# A nanobody against a Photobacterium HPt domain-containing protein

The target was an HPt domain-containing protein from Photobacterium: MINYTEFSSSMDNDDDMISMIIDLYSEEHGDDIRVIQNKYANQDIEGLFHTIHSLRGVLLTLCEEKATLQLETIENLCKRGEKPDVQLLNEALEEVARVNQQILTLTV

The starting nanobody, numbered sequentially along its chain, was: QVQLQESGGGLVQAGGSLRLSCVASGRIDSLIHMVWFRQAPGKERKFVAAIIYDFTLYAESVKGRFTISRDNAKNTVHLQMNSLKPEDTAVYYCHSLDYRSRDLYWGKGTQVTVSS

Structure prediction before any mutation:
């Protein structure tokens, strides 16, 4: 889940910047669960790595505290060309789904 | 410990250009983004531009005039400022977050003055 207080403070409480980063996440990563599932099914481990790396970067900027740890493990496997376990992936994507729901509550 | 140092500020006529640099040094392996803020005299500090992974963000007032870029080999972020206006006059600060320690870092700032 996003630690919103920490995220807002890290952006000097600049409402315009906070809104732009939330919108960036929604626009660029709002469909990432589907994208990740498709790349996994097609055994596109390089594409999976790049998608997860980009997603984790924005989640870290949002001060997200749980999905980022799970995605780091998966990212490291993909970086080595290894296919992550499907249960490990599904657990991470469940946490991303919770973050996506949280994002909806942060948009006005 | 991380240190951020801005440079490249100065006095320029309206319509002119400046290129700011922010050099990060120290234990920088966990820095995740670089942000430019500016503070005009008597005003709140405001967002200007950011680079987050491979995405760039711009405040509406600078879109099309300013460009943020990164030189990872030198741990440096640049802000190319074109078509400068008197309202761009401010101290420009660079800012980052270490995602492991959650420490926030600010540079000391560099003055940009745009004369009419």
């Amino acid at each position: 889940m996003i630690n919103y207080t920490e995220f807002s403070s890290s952006m000097d409480n600049d409402d315009d910047m906070i809104s732009m980063i939330i919108d960036l996440y929604s626009e660029e990563h709002g469909d990432d669960i589907r994208v990740i599932q498709n790349k996994y099914a097609n055994q596109d481990i390089e594409g999976l790595f790049h998608t997860i790396h980009s997603l984790r970067g924005v989640l870290l900027t949002l001060c997200e505290e749980k999905a980022t740890l799970q995605l780091e493990t998966i990212e490291n496997l993909c970086k080595r060309g290894e296919k992550p376990d499907v249960q490990l992936l599904n657990e991470a994507l469940e946490e991303v789904a919770r973050v996506n729901q949280q994002i909806l509550t942060l948009t006005v | 410990q991380v240190q951020l140092q801005e440079s490249g500020g100065g006095l320029v006529q309206a319509g002119g250009s400046l290129r700011l640099s922010c050099v990060a040094s120290g234990r920088i392996d966990s820095l995740i983004h670089m942000v430019w803020f500016r503070q005009a005299p008597g005003k709140e500090r405001k967002f200007v531009a950011a680079i987050i992974y491979d995405f760039t963000l711009y405040a509406e007032s600078v879109k099309g005039r300013f460009t943020i870029s990164r030189d990872n080999a030198k741990n440096t972020v640049h802000l190319q400022m074109n078509s400068l206006k008197p309202e761009d006059t401010a101290v420009y600060y660079c800012h980052s977050l270490d995602y492991r320690s959650r420490d926030l870092y600010w540079g000391k700032g560099t003055q940009v003055t745009v004369s009419s």

Every structure and every change in binding here was computed, and none was measured.

## CDR1 and the surface around the target's Thr61

We began with p.Ile32Val, which likely made the binder neither tighter nor looser. In CDR1, isoleucine had rested against the target's Leu60 and Thr61. The shorter valine kept only Leu60, but the binder's neighbouring His33 now touched Thr61 and hydrogen-bonded to it, perhaps making up the difference. The starting sequence remained the running best.

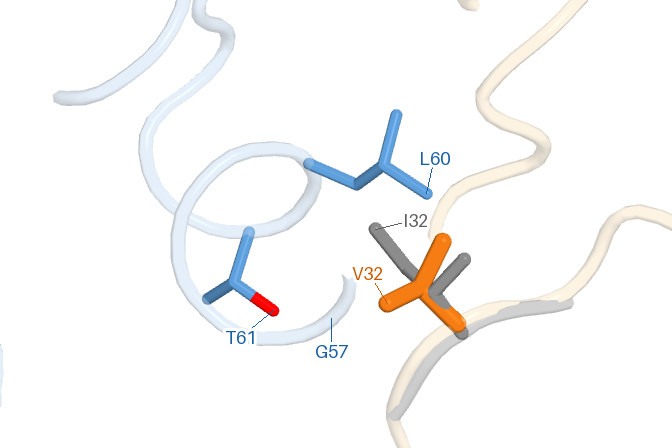
The p.Ile32Val swap, old side chain in gray and new in orange, with the target's Gly57, Leu60 and Thr61 in blue. Only one of the repeated predictions is pictured each time, with dashes for its possible hydrogen bonds; some don't hold up in repeat predictions, and the text doesn't count them.

Next door, the p.His33Ile variant was predicted to gain affinity. Histidine had only grazed the target's Met11 and Thr61, whereas isoleucine settled against Met11. The binder's Ile32 and Tyr53 also reached the target's Gly57, although its Ile52 lost the target's Ile21. A nonpolar side chain presumably suited the greasy methionine better than a polar ring did. This design became the running best.

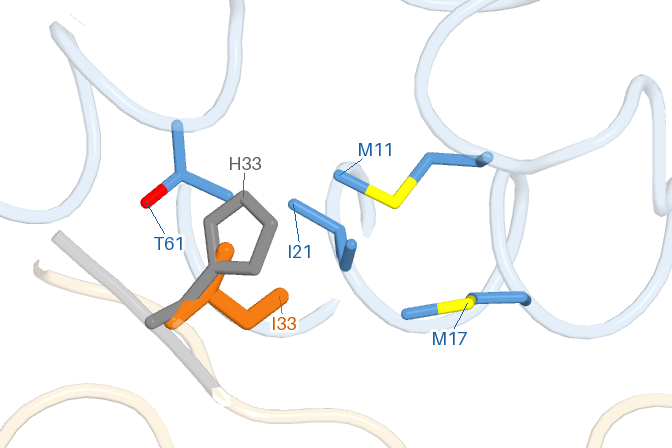
The p.His33Ile swap beside the target's Met11, Met17, Ile21 and Thr61.

## The turn of CDR2

For p.Phe55Trp, the computed verdict was an equivalent binder. Phenylalanine in CDR2 had lain against the target's Leu24 and Glu28, and tryptophan met the same residues. The larger ring found no new partner, so bulk alone seemed to offer little, and phenylalanine stayed.

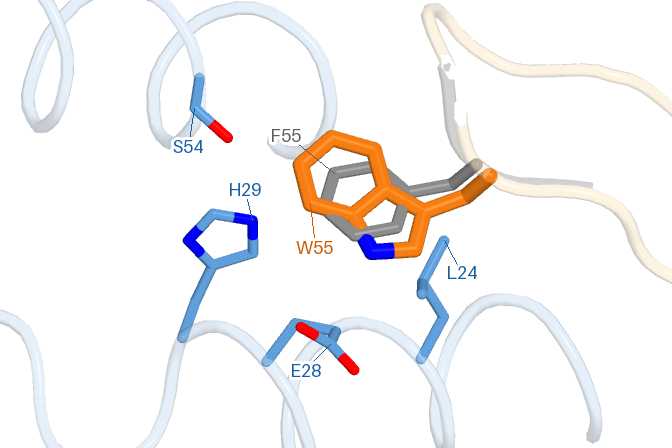
The p.Phe55Trp swap with the target's Leu24, Glu28, His29 and Ser54.

With p.Tyr53His, the binder was expected to hold the target much as the running best did. Tyrosine had covered the target's His53 and Gly57, while the smaller ring kept only Gly57. Elsewhere, the binder's Ile52 regained the target's Ile21 and its Ile32 lost Gly57. The trade apparently came out even, and the swap was not kept.

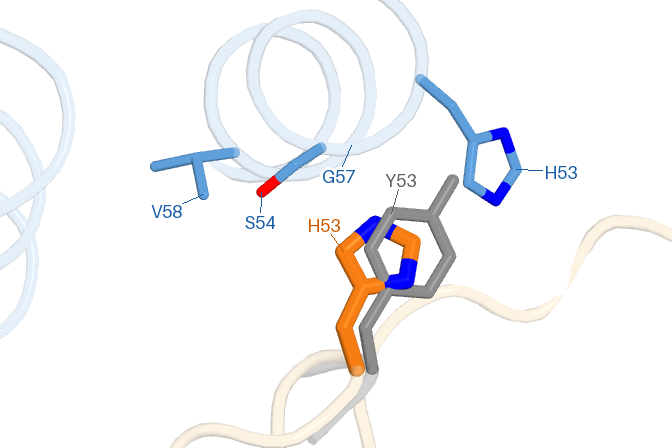
The p.Tyr53His swap near the target's His53, Ser54, Gly57 and Val58.

## CDR3 and the CDR2 strand

Then came p.Leu97Trp, probably a neutral change. Leucine in CDR3 had touched the target's Ser10, and tryptophan extended to Met11 and Thr61 as well. Those added contacts brought no predicted benefit, for reasons the contacts did not reveal. Leucine stayed.

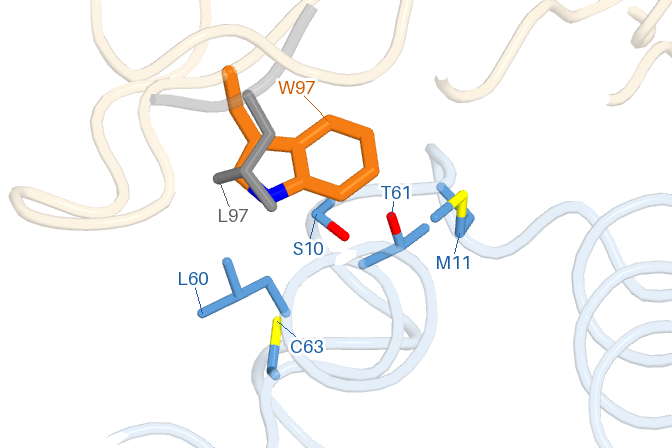
The p.Leu97Trp swap among the target's Ser10, Met11, Leu60, Thr61 and Cys63.

In CDR2, p.Leu57Thr likely made a far looser binder than the running best. Leucine had nestled against the target's Met20, which the short, polar threonine scarcely reached. The binder's Phe37 also lost the target's Met17, while its Ala50 and Ile52 picked up Met17 and Ile21, respectively. Poorer nonpolar cover of the methionines was a plausible cause, and the design was dropped.

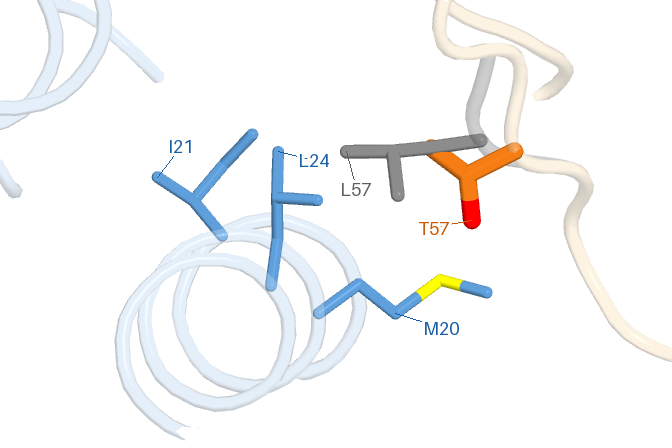
The p.Leu57Thr swap facing the target's Met20, Ile21 and Leu24.

The p.Arg102Asn variant was predicted to keep the affinity of the running best. This CDR3 arginine had formed salt bridges with the target's Glu6 and Glu65. Asparagine retained contact with Glu6 through a hydrogen bond, and the binder's Lys46 gained a salt bridge to the target's Asp16. Either that compensated, or the arginine's bridges were worth little, as is common in water-exposed positions. Arginine stayed.

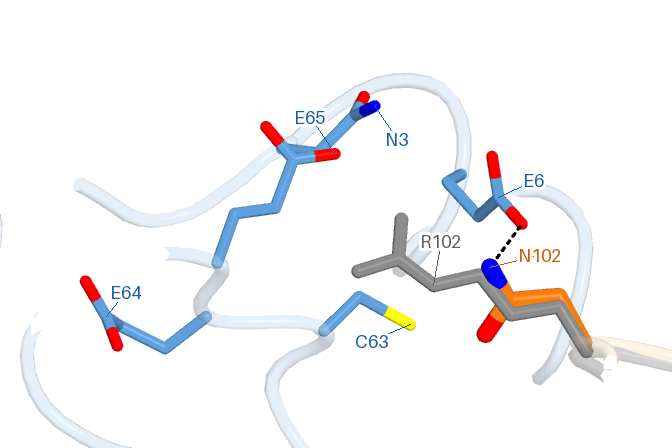
The p.Arg102Asn swap with the target's Asn3, Glu6, Cys63, Glu64 and Glu65.

## CDR2 from Tyr53 to Tyr58

For p.Phe55His, the modelled verdict was an equivalent binder. Like phenylalanine, histidine leaned on the target's Leu24 and Glu28, and it added hydrogen bonds to His29 and Ser54. Polar groups must shed water to make such bonds, which may have cancelled the gain. The running best stood.

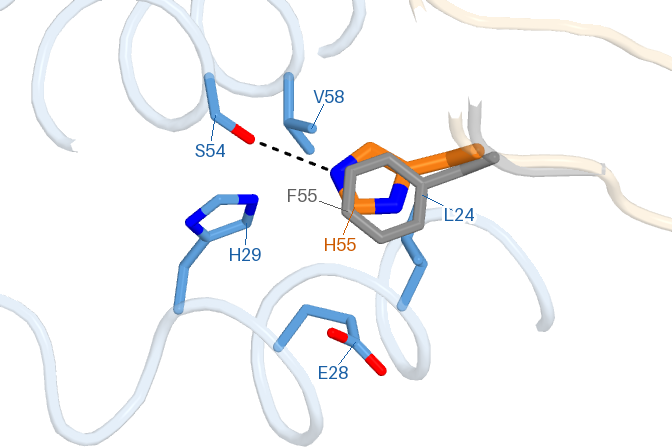
The p.Phe55His swap with the target's Leu24, Glu28, His29, Ser54 and Val58.

With p.Tyr58Gln, predicted binding matched the running best. Both side chains merely brushed the target's Met20, suggesting that this CDR2 position lay at the fringe. A salt bridge appeared between the binder's Lys46 and the target's Asp16, without evident benefit, and the swap was set aside.

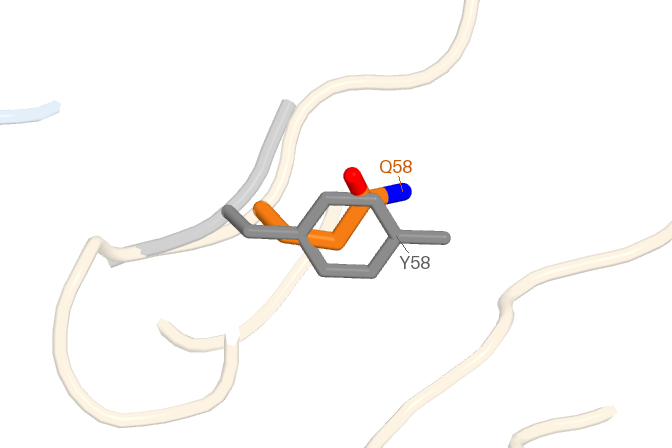
The p.Tyr58Gln swap, with no target residue close enough to be drawn.

The swap p.Leu57Tyr probably gave a much worse binder. Tyrosine kept leucine's contact with the target's Met20 and added Leu24, but the surroundings shifted. The binder's Ala50 gained the target's Met17, and its Ile52 gained Ile21 and Leu24. Meanwhile, the binder's Ile32, Phe37 and Tyr53 lost the target's Leu60, Met17 and His53, respectively. Taken with threonine, this suggested that the site needed leucine's particular size and nonpolar shape, so leucine stayed.

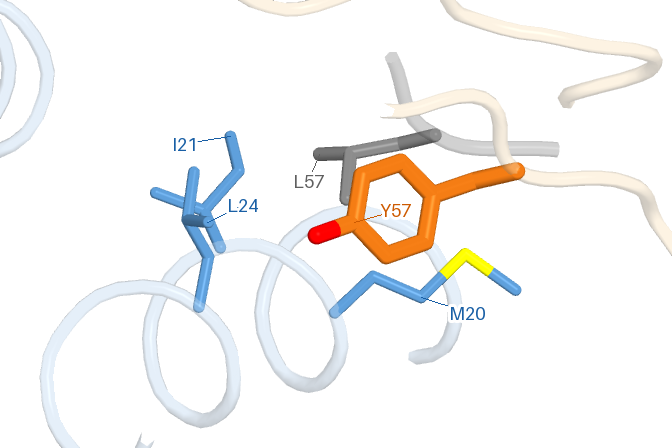
The p.Leu57Tyr swap facing the target's Met20, Ile21 and Leu24.

Next, p.Tyr53Asn likely left the binder neither tighter nor looser. The ring's contacts with the target's His53 and Gly57 gave way to a hydrogen bond with the backbone of Ser54, and the binder's Ile52 regained the target's Ile21. Together with the histidine design, this implied a tolerant position. We carried on with tyrosine.

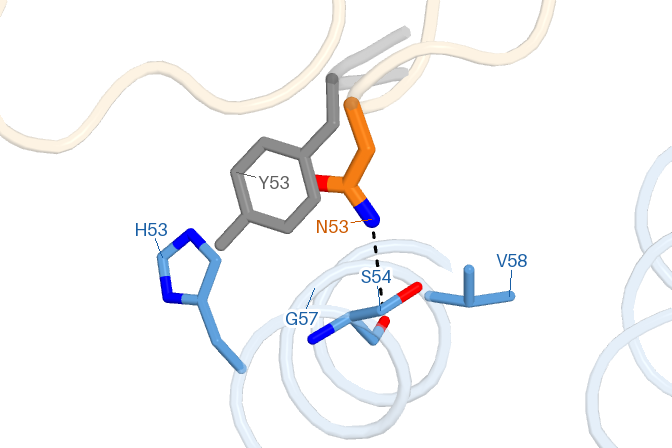
The p.Tyr53Asn swap near the target's His53, Ser54, Gly57 and Val58.

## CDR3 near the target's Leu60 and Ser10

The p.Tyr99Arg variant was predicted to lose affinity. Arginine preserved tyrosine's contact with the target's Leu60 but brought a positive charge close to the target's Arg56. The binder's Tyr53 and Leu97 also lost the target's Gly57 and Ser10, respectively, though its Ile52 regained Ile21. Repulsion between the arginines was a reasonable explanation, and the design was discarded.

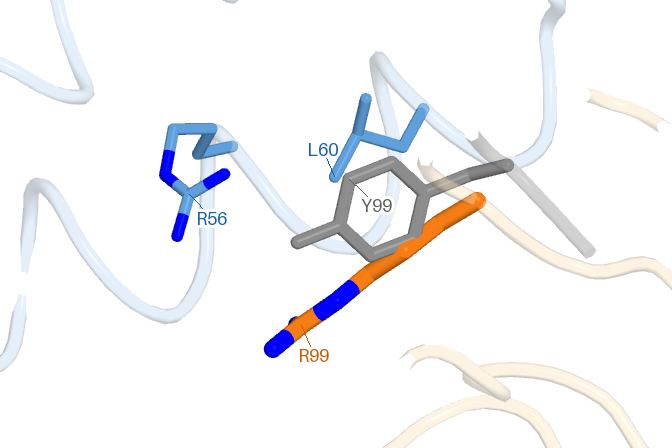
The p.Tyr99Arg swap beside the target's Arg56 and Leu60.

For p.Leu104Ile, the computed verdict was an equivalent binder. Either isomer sat against the target's Ser10, and no other contact changed. The branching of this CDR3 side chain seemed to matter little, and leucine stayed.

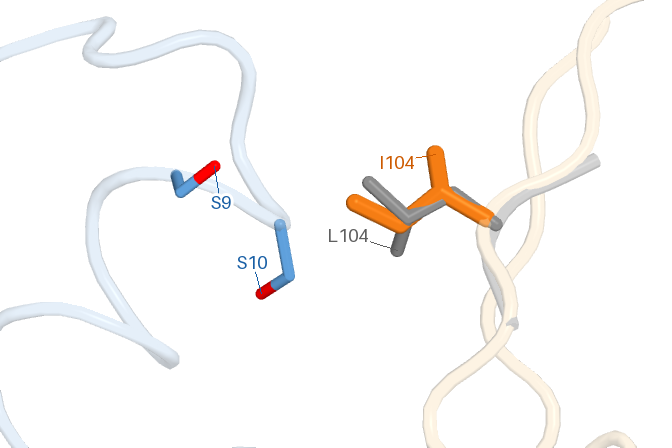
The p.Leu104Ile swap next to the target's Ser9 and Ser10.

## CDR2 along the target's helices

With p.Phe55Tyr, the binder was expected to hold the target more tightly. Tyrosine kept phenylalanine's contacts with the target's Leu24 and Glu28, added contacts with His29 and Val58, and hydrogen-bonded to His29 and Ser54. Remember that histidine had bonded to the same partners without a predicted gain, and tryptophan's bulk had not helped either. The advantage therefore seemed to lie in combining those bonds with a fuller fit. This design, still carrying Ile33, became the running best.

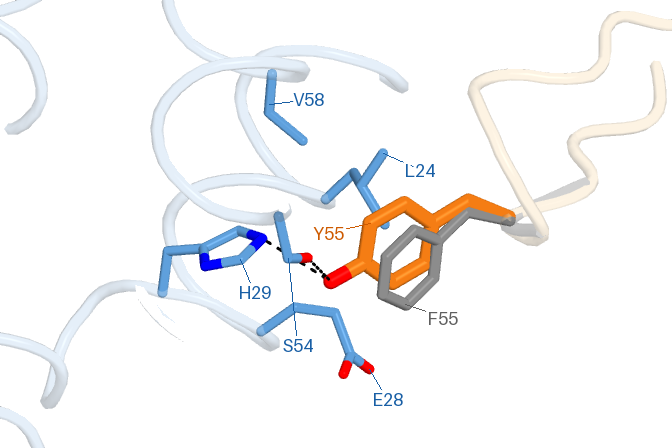
The p.Phe55Tyr swap with the target's Leu24, Glu28, His29, Ser54 and Val58.

On that background, p.Tyr58His was probably a neutral change. Histidine, like tyrosine and glutamine, only skimmed the target's Met20, again suggesting a peripheral position. The swap was not kept.

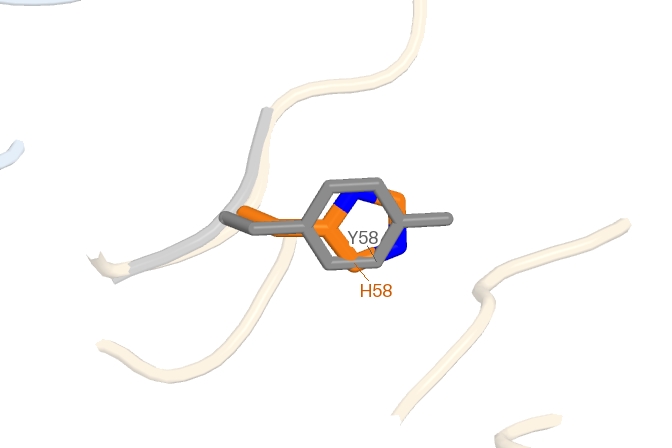
The p.Tyr58His swap, with no target residue near enough to be drawn.

Tried again alongside Tyr55, p.Leu57Thr likely made a looser binder than the running best. Leucine now lay against the target's Met20 and Ile21, while threonine kept only a faint touch on Met20. Once more, the target's Met17 lost the binder's Phe37 and met its Ala50 instead. The predicted loss was less severe than before but still clear, and leucine stayed.

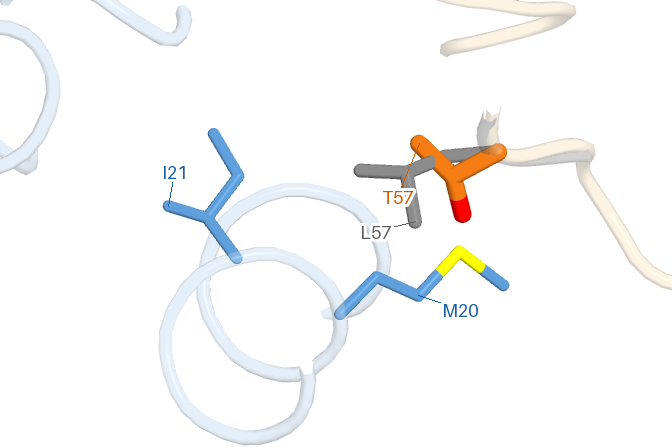
The p.Leu57Thr swap facing the target's Met20 and Ile21.

The p.Ile52Thr variant was predicted to lose affinity. This CDR2 isoleucine had pressed against the target's Thr61, which the smaller threonine hardly reached. The binder's Ile32 and Tyr53 lost the target's Gly57 and Ser54, respectively, and a new hydrogen bond from its Asp54 to Ser54 apparently could not compensate. Isoleucine's nonpolar bulk seemed to support the local fit, and it was retained.

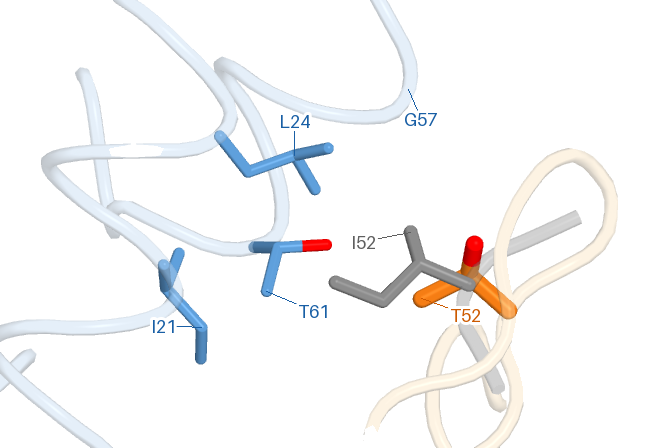
The p.Ile52Thr swap among the target's Ile21, Leu24, Gly57 and Thr61.

## The whole interface

The best design overall carried p.His33Ile/p.Phe55Tyr and was predicted to bind better than the start, with a confidently modelled interface.

Its sequence was: QVQLQESGGGLVQAGGSLRLSCVASGRIDSLIIMVWFRQAPGKERKFVAAIIYDYTLYAESVKGRFTISRDNAKNTVHLQMNSLKPEDTAVYYCHSLDYRSRDLYWGKGTQVTVSS

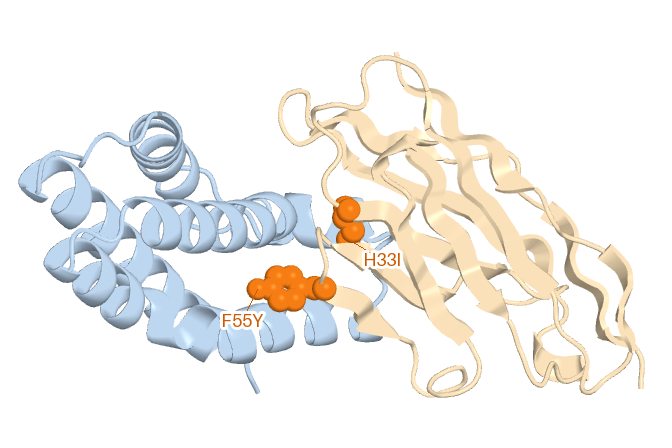
The final complex, with the target in pale blue, the binder in pale orange and the side chains that differ from the start as orange spheres.

So what did this target want? The predictions favored well-fitted nonpolar side chains on the binder: Ile33 against the target's Met11 and Thr61, Ile52 against Thr61, and Leu57 against Met20 and Ile21. At binder position 55 they favored tyrosine, which both filled the space by the target's Leu24 and Val58 and hydrogen-bonded to His29 and Ser54. At position 99 they preferred uncharged tyrosine to arginine beside the target's Leu60.

Other contacts appeared in both the starting and final models but were never tested by a swap. The binder's Val35, Phe37 and Phe47 covered the target's Met17, its Arg45 and Arg100 paired with the target's Asp12 and Glu72, and its His95 bonded to the backbone of the target's Ser10.

Binder positions 32, 53, 58, 97, 102 and 104 tolerated the swaps tried, without predicted gain. The predictions argued against a small polar residue at 52 or 57, a bulky ring at 57, and a positive charge near the target's Arg56. Throughout, they favored a snug fit that preserved neighbouring contacts over extra bulk or hydrogen bonds alone.